Engineer: The target is 4a-hydroxytetrahydrobiopterin dehydratase from Marinifilum: MNILLEQGWSEIDSKLIKNYVLSDFTHAIKFINLIAEDAEKVDHHPDIKLYKYKNVRVTLTTHSKRRITEKDISLAKQIDKIFDSIN

The starting nanobody, numbered sequentially like the target, is: DVQLVESGGGLVQAGGSLRLSCAASGFTFSGNGMYWGRQAPGKGREWVSGILSDPRYKAYASSVKGRFTISRDNAKNTLYLQMNNLKPEDTALYYCVKITIDDDDDNDYGNILYYWGQGTQVTVSS

Analyst: Every structure and change in binding described here is computed, not measured.

Engineer: Does the design with G33F and G110D outperform the starting template?

Analyst: No, it is predicted to underperform by a wide margin. In the template, the backbones of binder Gly33 in CDR1 and Gly110 in CDR3 hydrogen-bond to target Glu11 and Arg57, respectively. The variant cannot be placed reliably on the target, so its contacts offer no explanation. Glycine may fit where a side chain causes crowding, but neither substitution can be blamed alone.

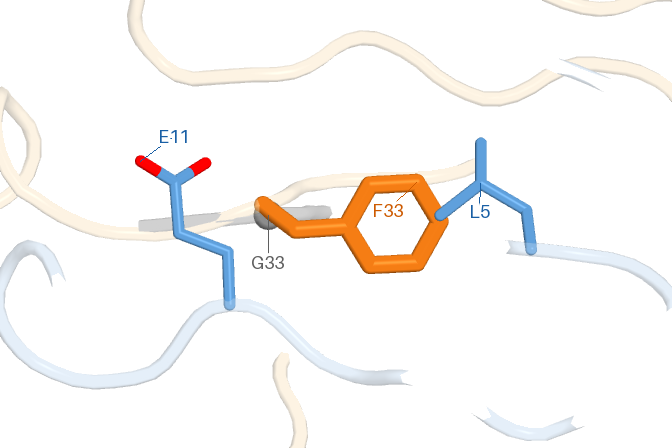
G33F is shown near target Leu5 and Glu11, with the old side chain gray, the new one orange and target residues blue. Only one of the repeated predictions is pictured each time, with dashes for its possible hydrogen bonds; the text counts only contacts that most of the models share.

Engineer: Is binding diminished with L52F and N107W?

Analyst: No, predicted binding is about the same, and the template stays. Leu52 in CDR2 rests against target Leu5 and Glu11, and phenylalanine also reaches Met1, Ser10 and Leu16. Binder Asn107 only grazes target Lys49, while tryptophan finds no lasting partner. Binder Asn32 loses its packing with target Ile12, which may offset the wider contact.

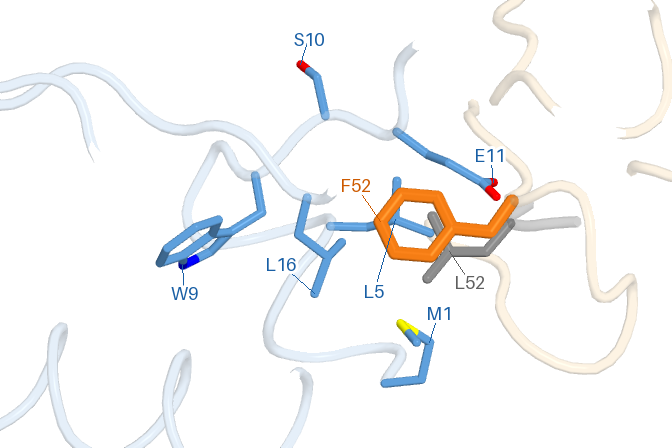
L52F is shown with target Met1, Leu5, Ser10, Glu11 and Leu16.

Engineer: Tell me plainly whether D108K helps or harms binding.

Analyst: Neither, really, in the prediction, so it is left out. Asp108 in CDR3 hydrogen-bonds through its backbone to target Lys49, whereas lysine holds no contact. That bond appears dispensable.

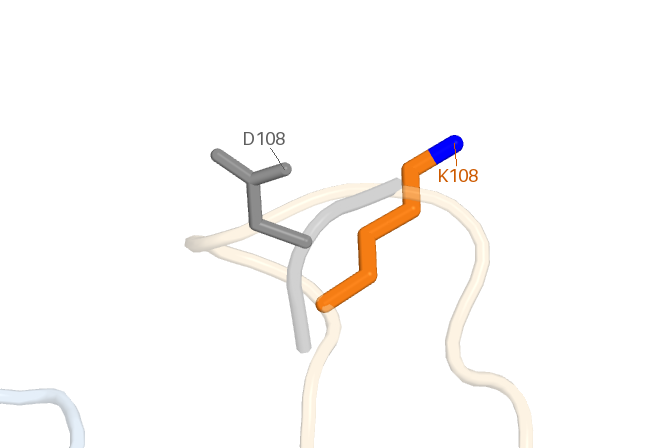
D108K is shown with the old binder laid onto the new pose and no target residue close enough to draw.

Engineer: Does the I99A design gain or lose affinity?

Analyst: It gains predicted affinity and becomes the template. Ile99 in CDR3 lies against target Ser10 and Ile12. Alanine keeps only the Ile12 contact, but binder Ile112 now meets target Ile17. Trimming a branched side chain may let the neighbouring part of the loop settle onto these target strands.

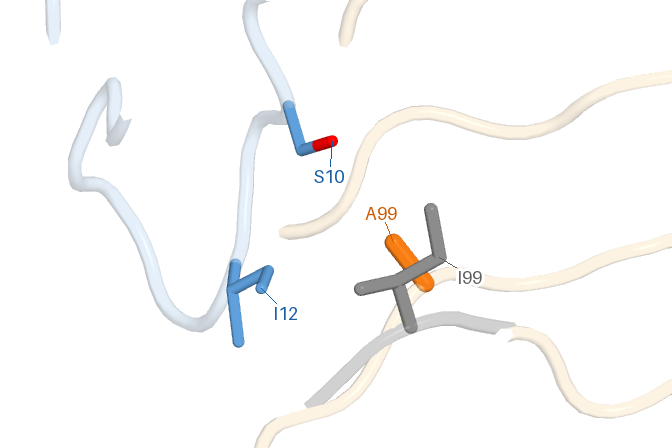
I99A is shown with target Ser10 and Ile12.

Engineer: Good or bad for binding: L52S?

Analyst: Bad, as modelled, so Leu52 stays. Serine trades packing against target Leu5 and Glu11 for a hydrogen bond to Glu11. New backbone bonds form elsewhere, but binder Gly33 loses a bond to target Glu11, Tyr35 leaves target Leu5, and Tyr57 loses its bond to target Glu70. Since phenylalanine is tolerated, position 52 probably needs hydrophobic bulk.

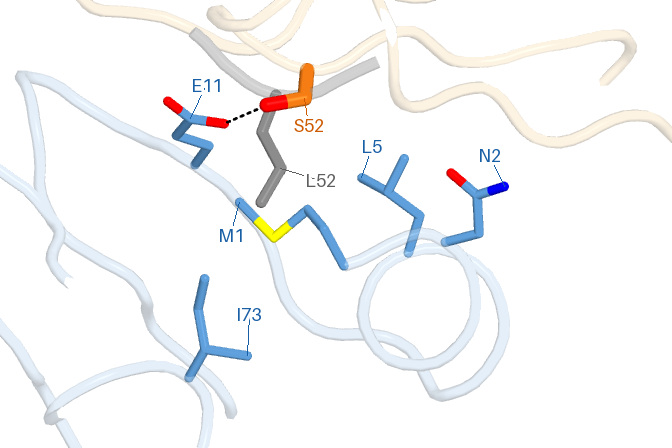
L52S is shown with target Met1, Asn2, Leu5, Glu11 and Ile73.

Engineer: Claim: D106Q with I112Y binds better than the template. Agree or disagree?

Analyst: Disagree; it is predicted to bind worse and is dropped. Binder position 106 has no stable partner either way. Ile112 touches target Ser10 and Ile17, and tyrosine adds Ile12 plus hydrogen bonds to the backbone of Ile17 and Lys18. Binder Tyr109, however, comes off target Tyr51. The larger ring may displace CDR3, though the contacts do not clearly explain the decline.

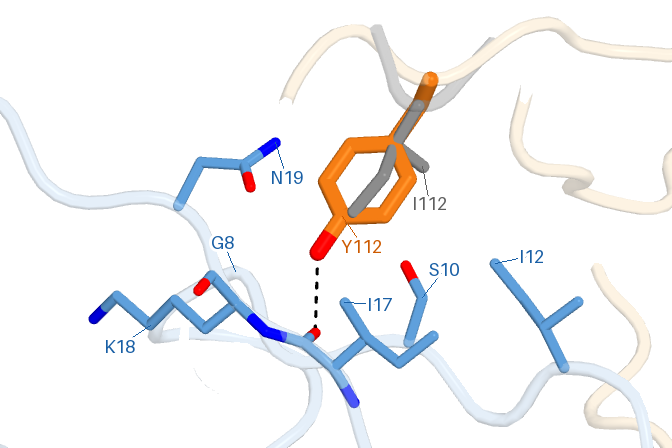
I112Y is shown with target Ser10, Ile12, Ile17 and Lys18.

Engineer: Does the Y109D design outperform the template?

Analyst: No, they are expected to perform alike, so Tyr109 remains. Its ring lies against target Tyr51, while aspartate instead forms a salt bridge with target Lys52. Some packing elsewhere lapses, including binder Ile101 against target Ile12. The charge pair may roughly repay those losses.

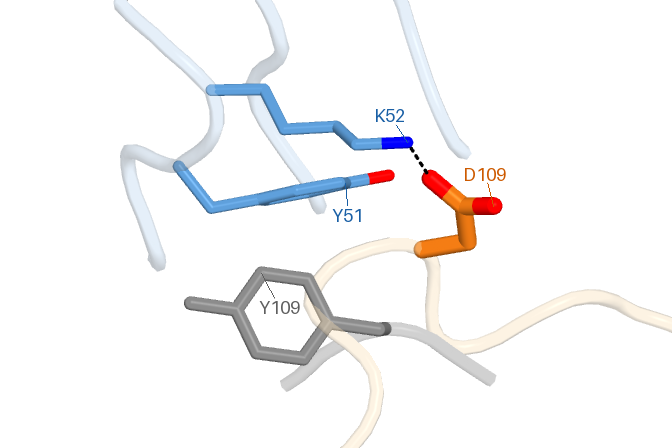
Y109D is shown with target Tyr51 and Lys52.

Engineer: Is binding diminished by D108E?

Analyst: No, computed binding is undiminished, but no better, and the template stands. Aspartate here just brushes target Tyr51, and glutamate brushes Lys52. Lengthening an acid at the fringe of the interface seems to matter little.

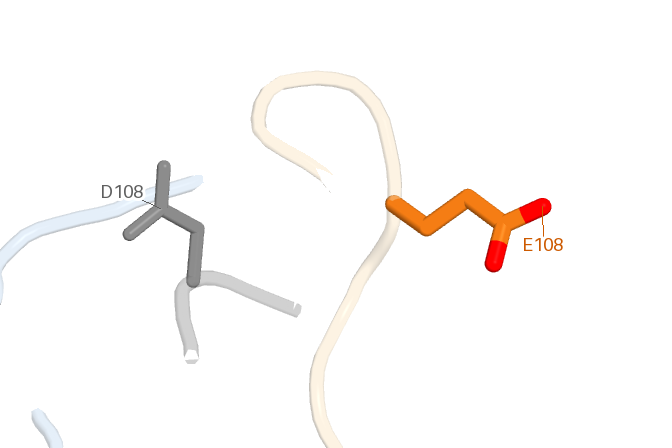
D108E is shown with the old binder overlaid on the new pose and no target residue within drawing range.

Engineer: Tell me plainly whether G31S with Y35L helps or harms.

Analyst: The pair helps predicted binding, and both join the template. Ser31 in CDR1 keeps glycine's backbone bonds to the target loop at Asp13 and Ser14, adding packing against Asp13 and a hydrogen bond to Ser14. A small hydroxyl plausibly suits that polar loop. Binder Tyr35 leans on target Leu5, whereas leucine only skims Leu4 and Leu5. That may make room, since binder Trp47 now reaches target Leu5 and Leu52 reaches target Leu4. The credit cannot be divided between the substitutions.

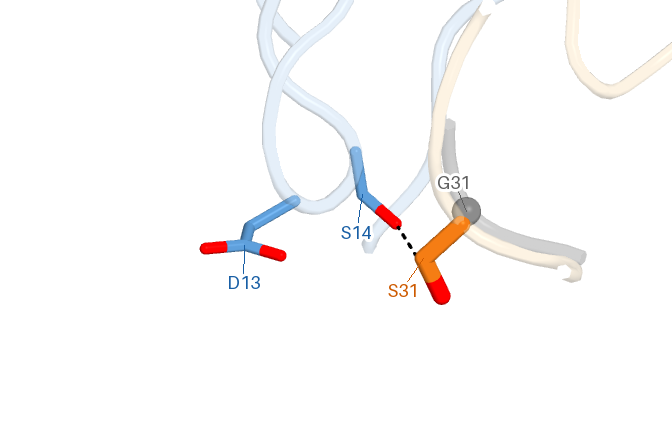
G31S is shown with target Asp13 and Ser14.

Engineer: Does a design with G50E, Y109N and G110D gain or lose affinity?

Analyst: It loses predicted affinity and is set aside. Binder Gly50 scarcely meets target Leu4 and Leu5, while glutamate presses against Asn2 and Leu5 and hydrogen-bonds to Asn2. Asn109 gives up tyrosine's packing with target Lys49 and Tyr51. Asp110 keeps the backbone bond to target Arg57, adding a salt bridge to it and a backbone bond to Asn19. Burying charge, particularly beside a leucine, may cost more than these bonds return, but no single cause is isolated.

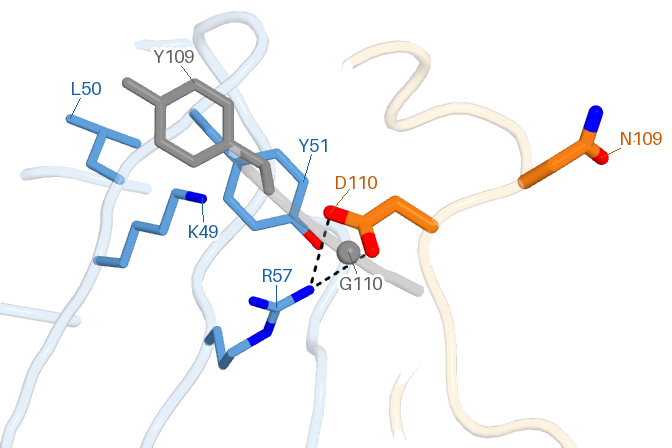
G110D and Y109N are shown with target Lys49, Leu50, Tyr51 and Arg57.

Engineer: Good or bad for binding: G33F, L52Y and D108Y together?

Analyst: Very bad, by the prediction, and none is kept. Phe33 retains the backbone bonds to target Glu11 and adds packing with Leu5, Ser10 and Glu11. Leu52 touches target Leu4 and Ile73; tyrosine leaves Ile73, spreads over Leu5, Glu11 and Leu16, and bonds to the backbone of Leu5 and Trp9. Position 108 stays marginal. The rings at 33 and 52 may crowd the same patch, as binder Trp47 loses target Leu5. Both designs with G33F fare far worse, which makes it suspect without isolating it.

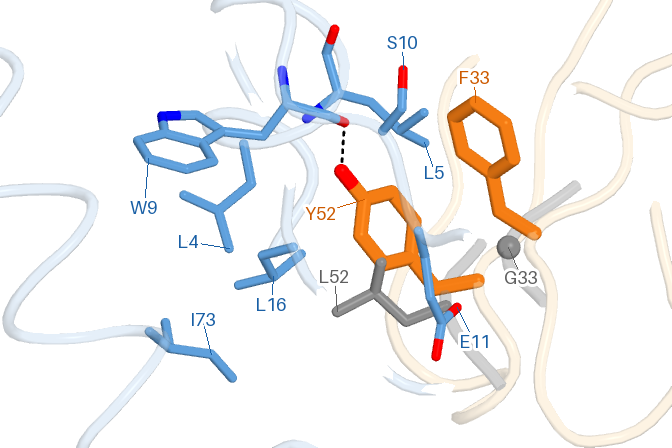
L52Y and G33F are shown with target Leu4, Leu5, Trp9, Ser10, Glu11, Leu16 and Ile73.

Engineer: Claim: S30R with D108K makes a better binder. Agree or disagree?

Analyst: Disagree; modelled binding is about equal, and the template is unchanged. Neither serine nor arginine at binder position 30 engages the target. Lys108 loses only aspartate's faint contacts with target Lys49 and Arg57, so little seems to be at stake.

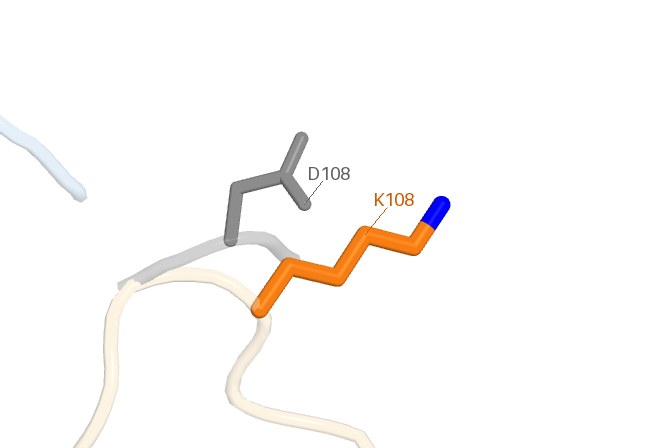
D108K is shown with no target residue near enough to draw.

Engineer: Does the design with L35I, Y57G and N111Y outperform the template?

Analyst: No, it is predicted to underperform badly and is discarded. Tyr57 in CDR2 covers target Met1 and Ile73 and hydrogen-bonds to Glu70, while glycine leaves only glancing contacts near the target's N-terminus. Ile35 loses leucine's light touch on target Leu4 and Leu5, and position 111 trades a brush with target Asn19 for a hydrogen bond to Lys52. Binder Trp47 also leaves target Leu5, and Gly33 loses a bond to target Glu11. Removing the Tyr57 ring is a plausible cause, though the other substitutions may contribute.

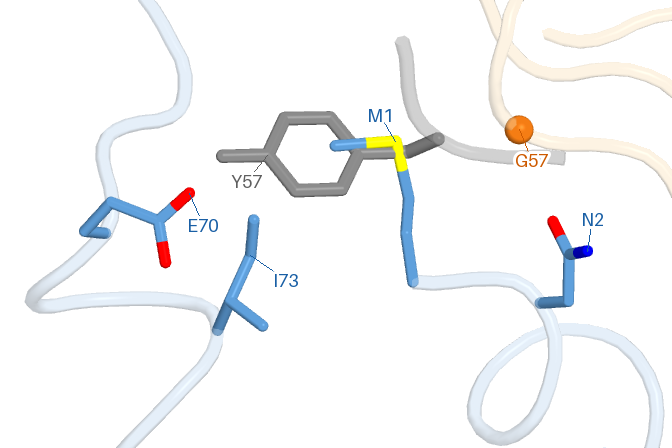
Y57G is shown with target Met1, Asn2, Glu70 and Ile73.

Engineer: Is binding diminished by D54V?

Analyst: No, it is predicted to stay level, so the template keeps Asp54. That CDR2 aspartate has no regular partner, and valine only just reaches target Ile68. Binder Arg56 gains a salt bridge with target Glu70, and Ser31 packs against target Ser14, without evident benefit.

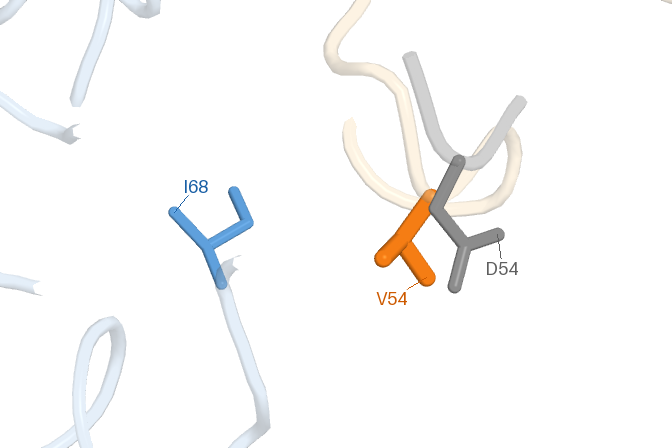
D54V is shown with target Ile68.

Engineer: Tell me plainly whether Y109M with G110Y helps or harms.

Analyst: Neither, as computed, and they are not adopted. Met109 loses tyrosine's packing with target Lys49 and Tyr51. Tyr110 exchanges glycine's backbone bond to target Arg57 for one to Asn19, lies along Lys49 and Arg57, and hydrogen-bonds to Lys49. One ring may compensate for the other, and position 110 can evidently accept a large side chain in this setting.

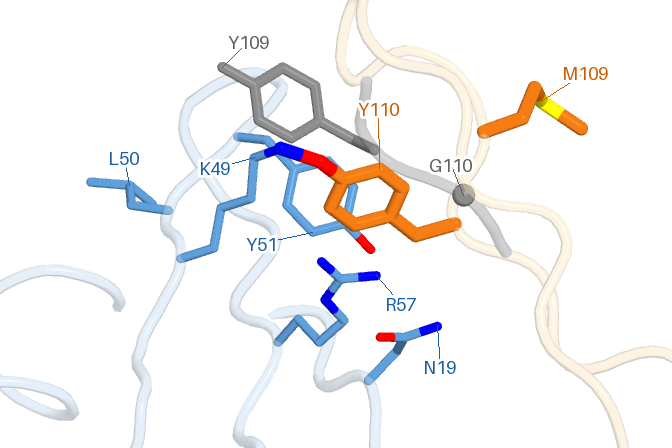
G110Y and Y109M are shown with target Asn19, Lys49, Tyr51 and Arg57.

Engineer: Does S30R on its own gain or lose affinity?

Analyst: Neither; predicted affinity is essentially unchanged, and Ser30 stays. Position 30 again makes no lasting contact. Binder Tyr109 slips off target Lys49 and Gly110 loses its bond to target Arg57, suggesting that those CDR3 contacts carry little weight.

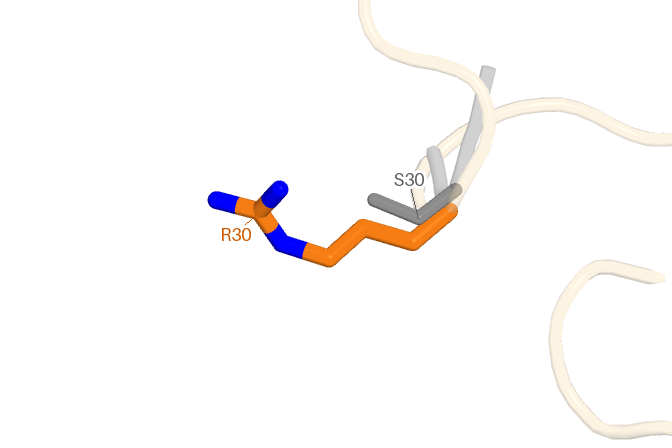
S30R is shown with no target residue close enough to include.

Engineer: Good or bad for binding: D54V, R56S and D108K together?

Analyst: Good, in the prediction, and this becomes the template. Binder Asp54 and Arg56 have no stable contacts beforehand. Now Val54 nestles against target Ile68, Thr69 and Ile73, and Ser56 hydrogen-bonds to target Glu70. Binder Tyr57 releases Glu70 to pack against target Ile3 and bond to its backbone, while Leu52 gains target Ile68. Lys108 merely grazes target Lys49. D54V and D108K are each neutral alone, so the shorter residue at 56 may let valine reach the hydrophobic patch. R56S is not tested alone, however, so the gain belongs to the combination.

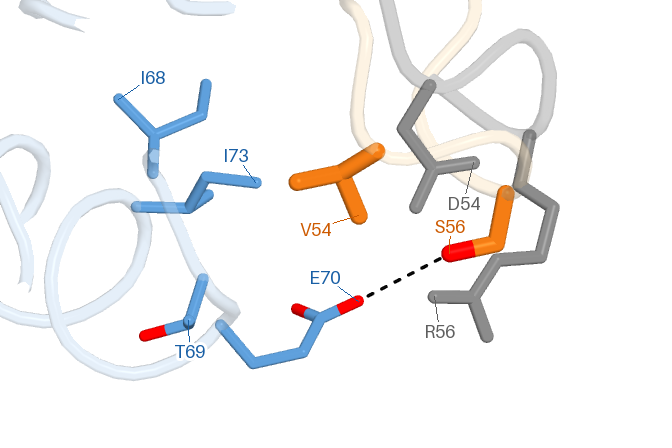
D54V and R56S are shown with target Ile68, Thr69, Glu70 and Ile73.

Engineer: Claim: I101S with D104M binds better than the template. Agree or disagree?

Analyst: Disagree; it is expected to bind worse, and neither is kept. Ile101 in CDR3 sits against target Ile12, while serine instead hydrogen-bonds to target Arg57. Position 104 has no settled contact either way. CDR2 also shifts, with Leu52 leaving target Ile68 and Tyr57 taking target Glu70 back from Ser56. Lost hydrophobic packing at 101 seems the likelier cause, though D104M cannot be excluded.

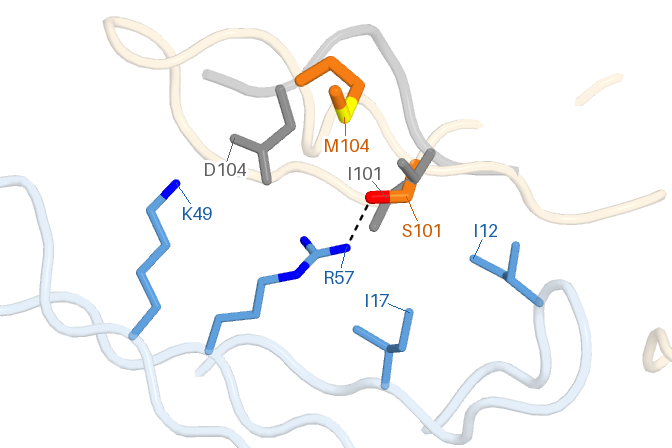
I101S and D104M are shown with target Ile12, Ile17, Lys49 and Arg57.

Engineer: Which design is best overall?

Analyst: The one carrying G31S, Y35L, D54V, R56S, I99A and D108K. It is predicted to bind far better than the start, with a confidently modelled interface. Its sequence is: DVQLVESGGGLVQAGGSLRLSCAASGFTFSSNGMLWGRQAPGKGREWVSGILSVPSYKAYASSVKGRFTISRDNAKNTLYLQMNNLKPEDTALYYCVKATIDDDDDNKYGNILYYWGQGTQVTVSS

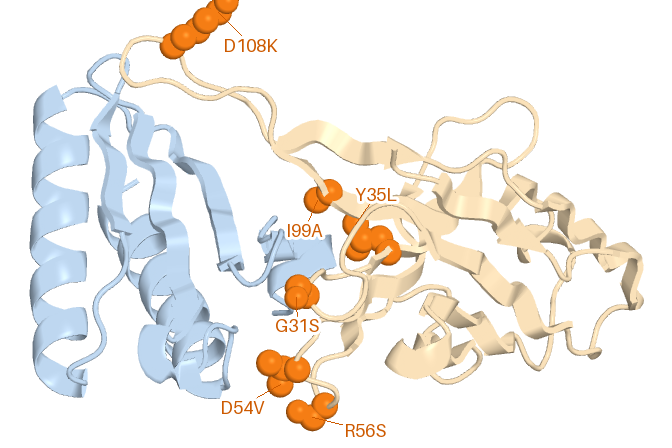
The final complex is shown with the target pale blue, the binder pale orange and the side chains that differ from the start as orange spheres.

Engineer: What does this target want from a binder?

Analyst: The predictions favor a polar anchor with closely fitted hydrophobic packing around it. Binder Ser31, Asn32, Gly33 and Ser53 supply the anchor, hydrogen-bonding to target Glu11, Asp13 and Ser14, often through the backbone. Small residues appear to suit that close approach.

Binder Trp47, Leu52, Val54, Tyr57 and Ala59 cover the target's nonpolar surface at Ile3, Leu4, Leu5, Ile68 and Ile73. The favored arrangement has hydrophobic bulk at 52, an aromatic ring at 57, and valine at 54 paired with a short hydrogen-bond donor at 56 for target Glu70. Leucine at 35 does well in the company of Ser31. Against target Ile12, the preference is for a small residue at 99 and probably a hydrophobic one at 101.

The predictions argue against serine at 52 and, less certainly because other substitutions accompany them, against bulk at 33, acids at 50 and 110, glycine at 57, serine at 101 and tyrosine at 112. Changing charge at 30, 108 or 109 offers little by itself. Extra hydrogen bonds and salt bridges often bring no predicted gain when existing packing is lost along the way.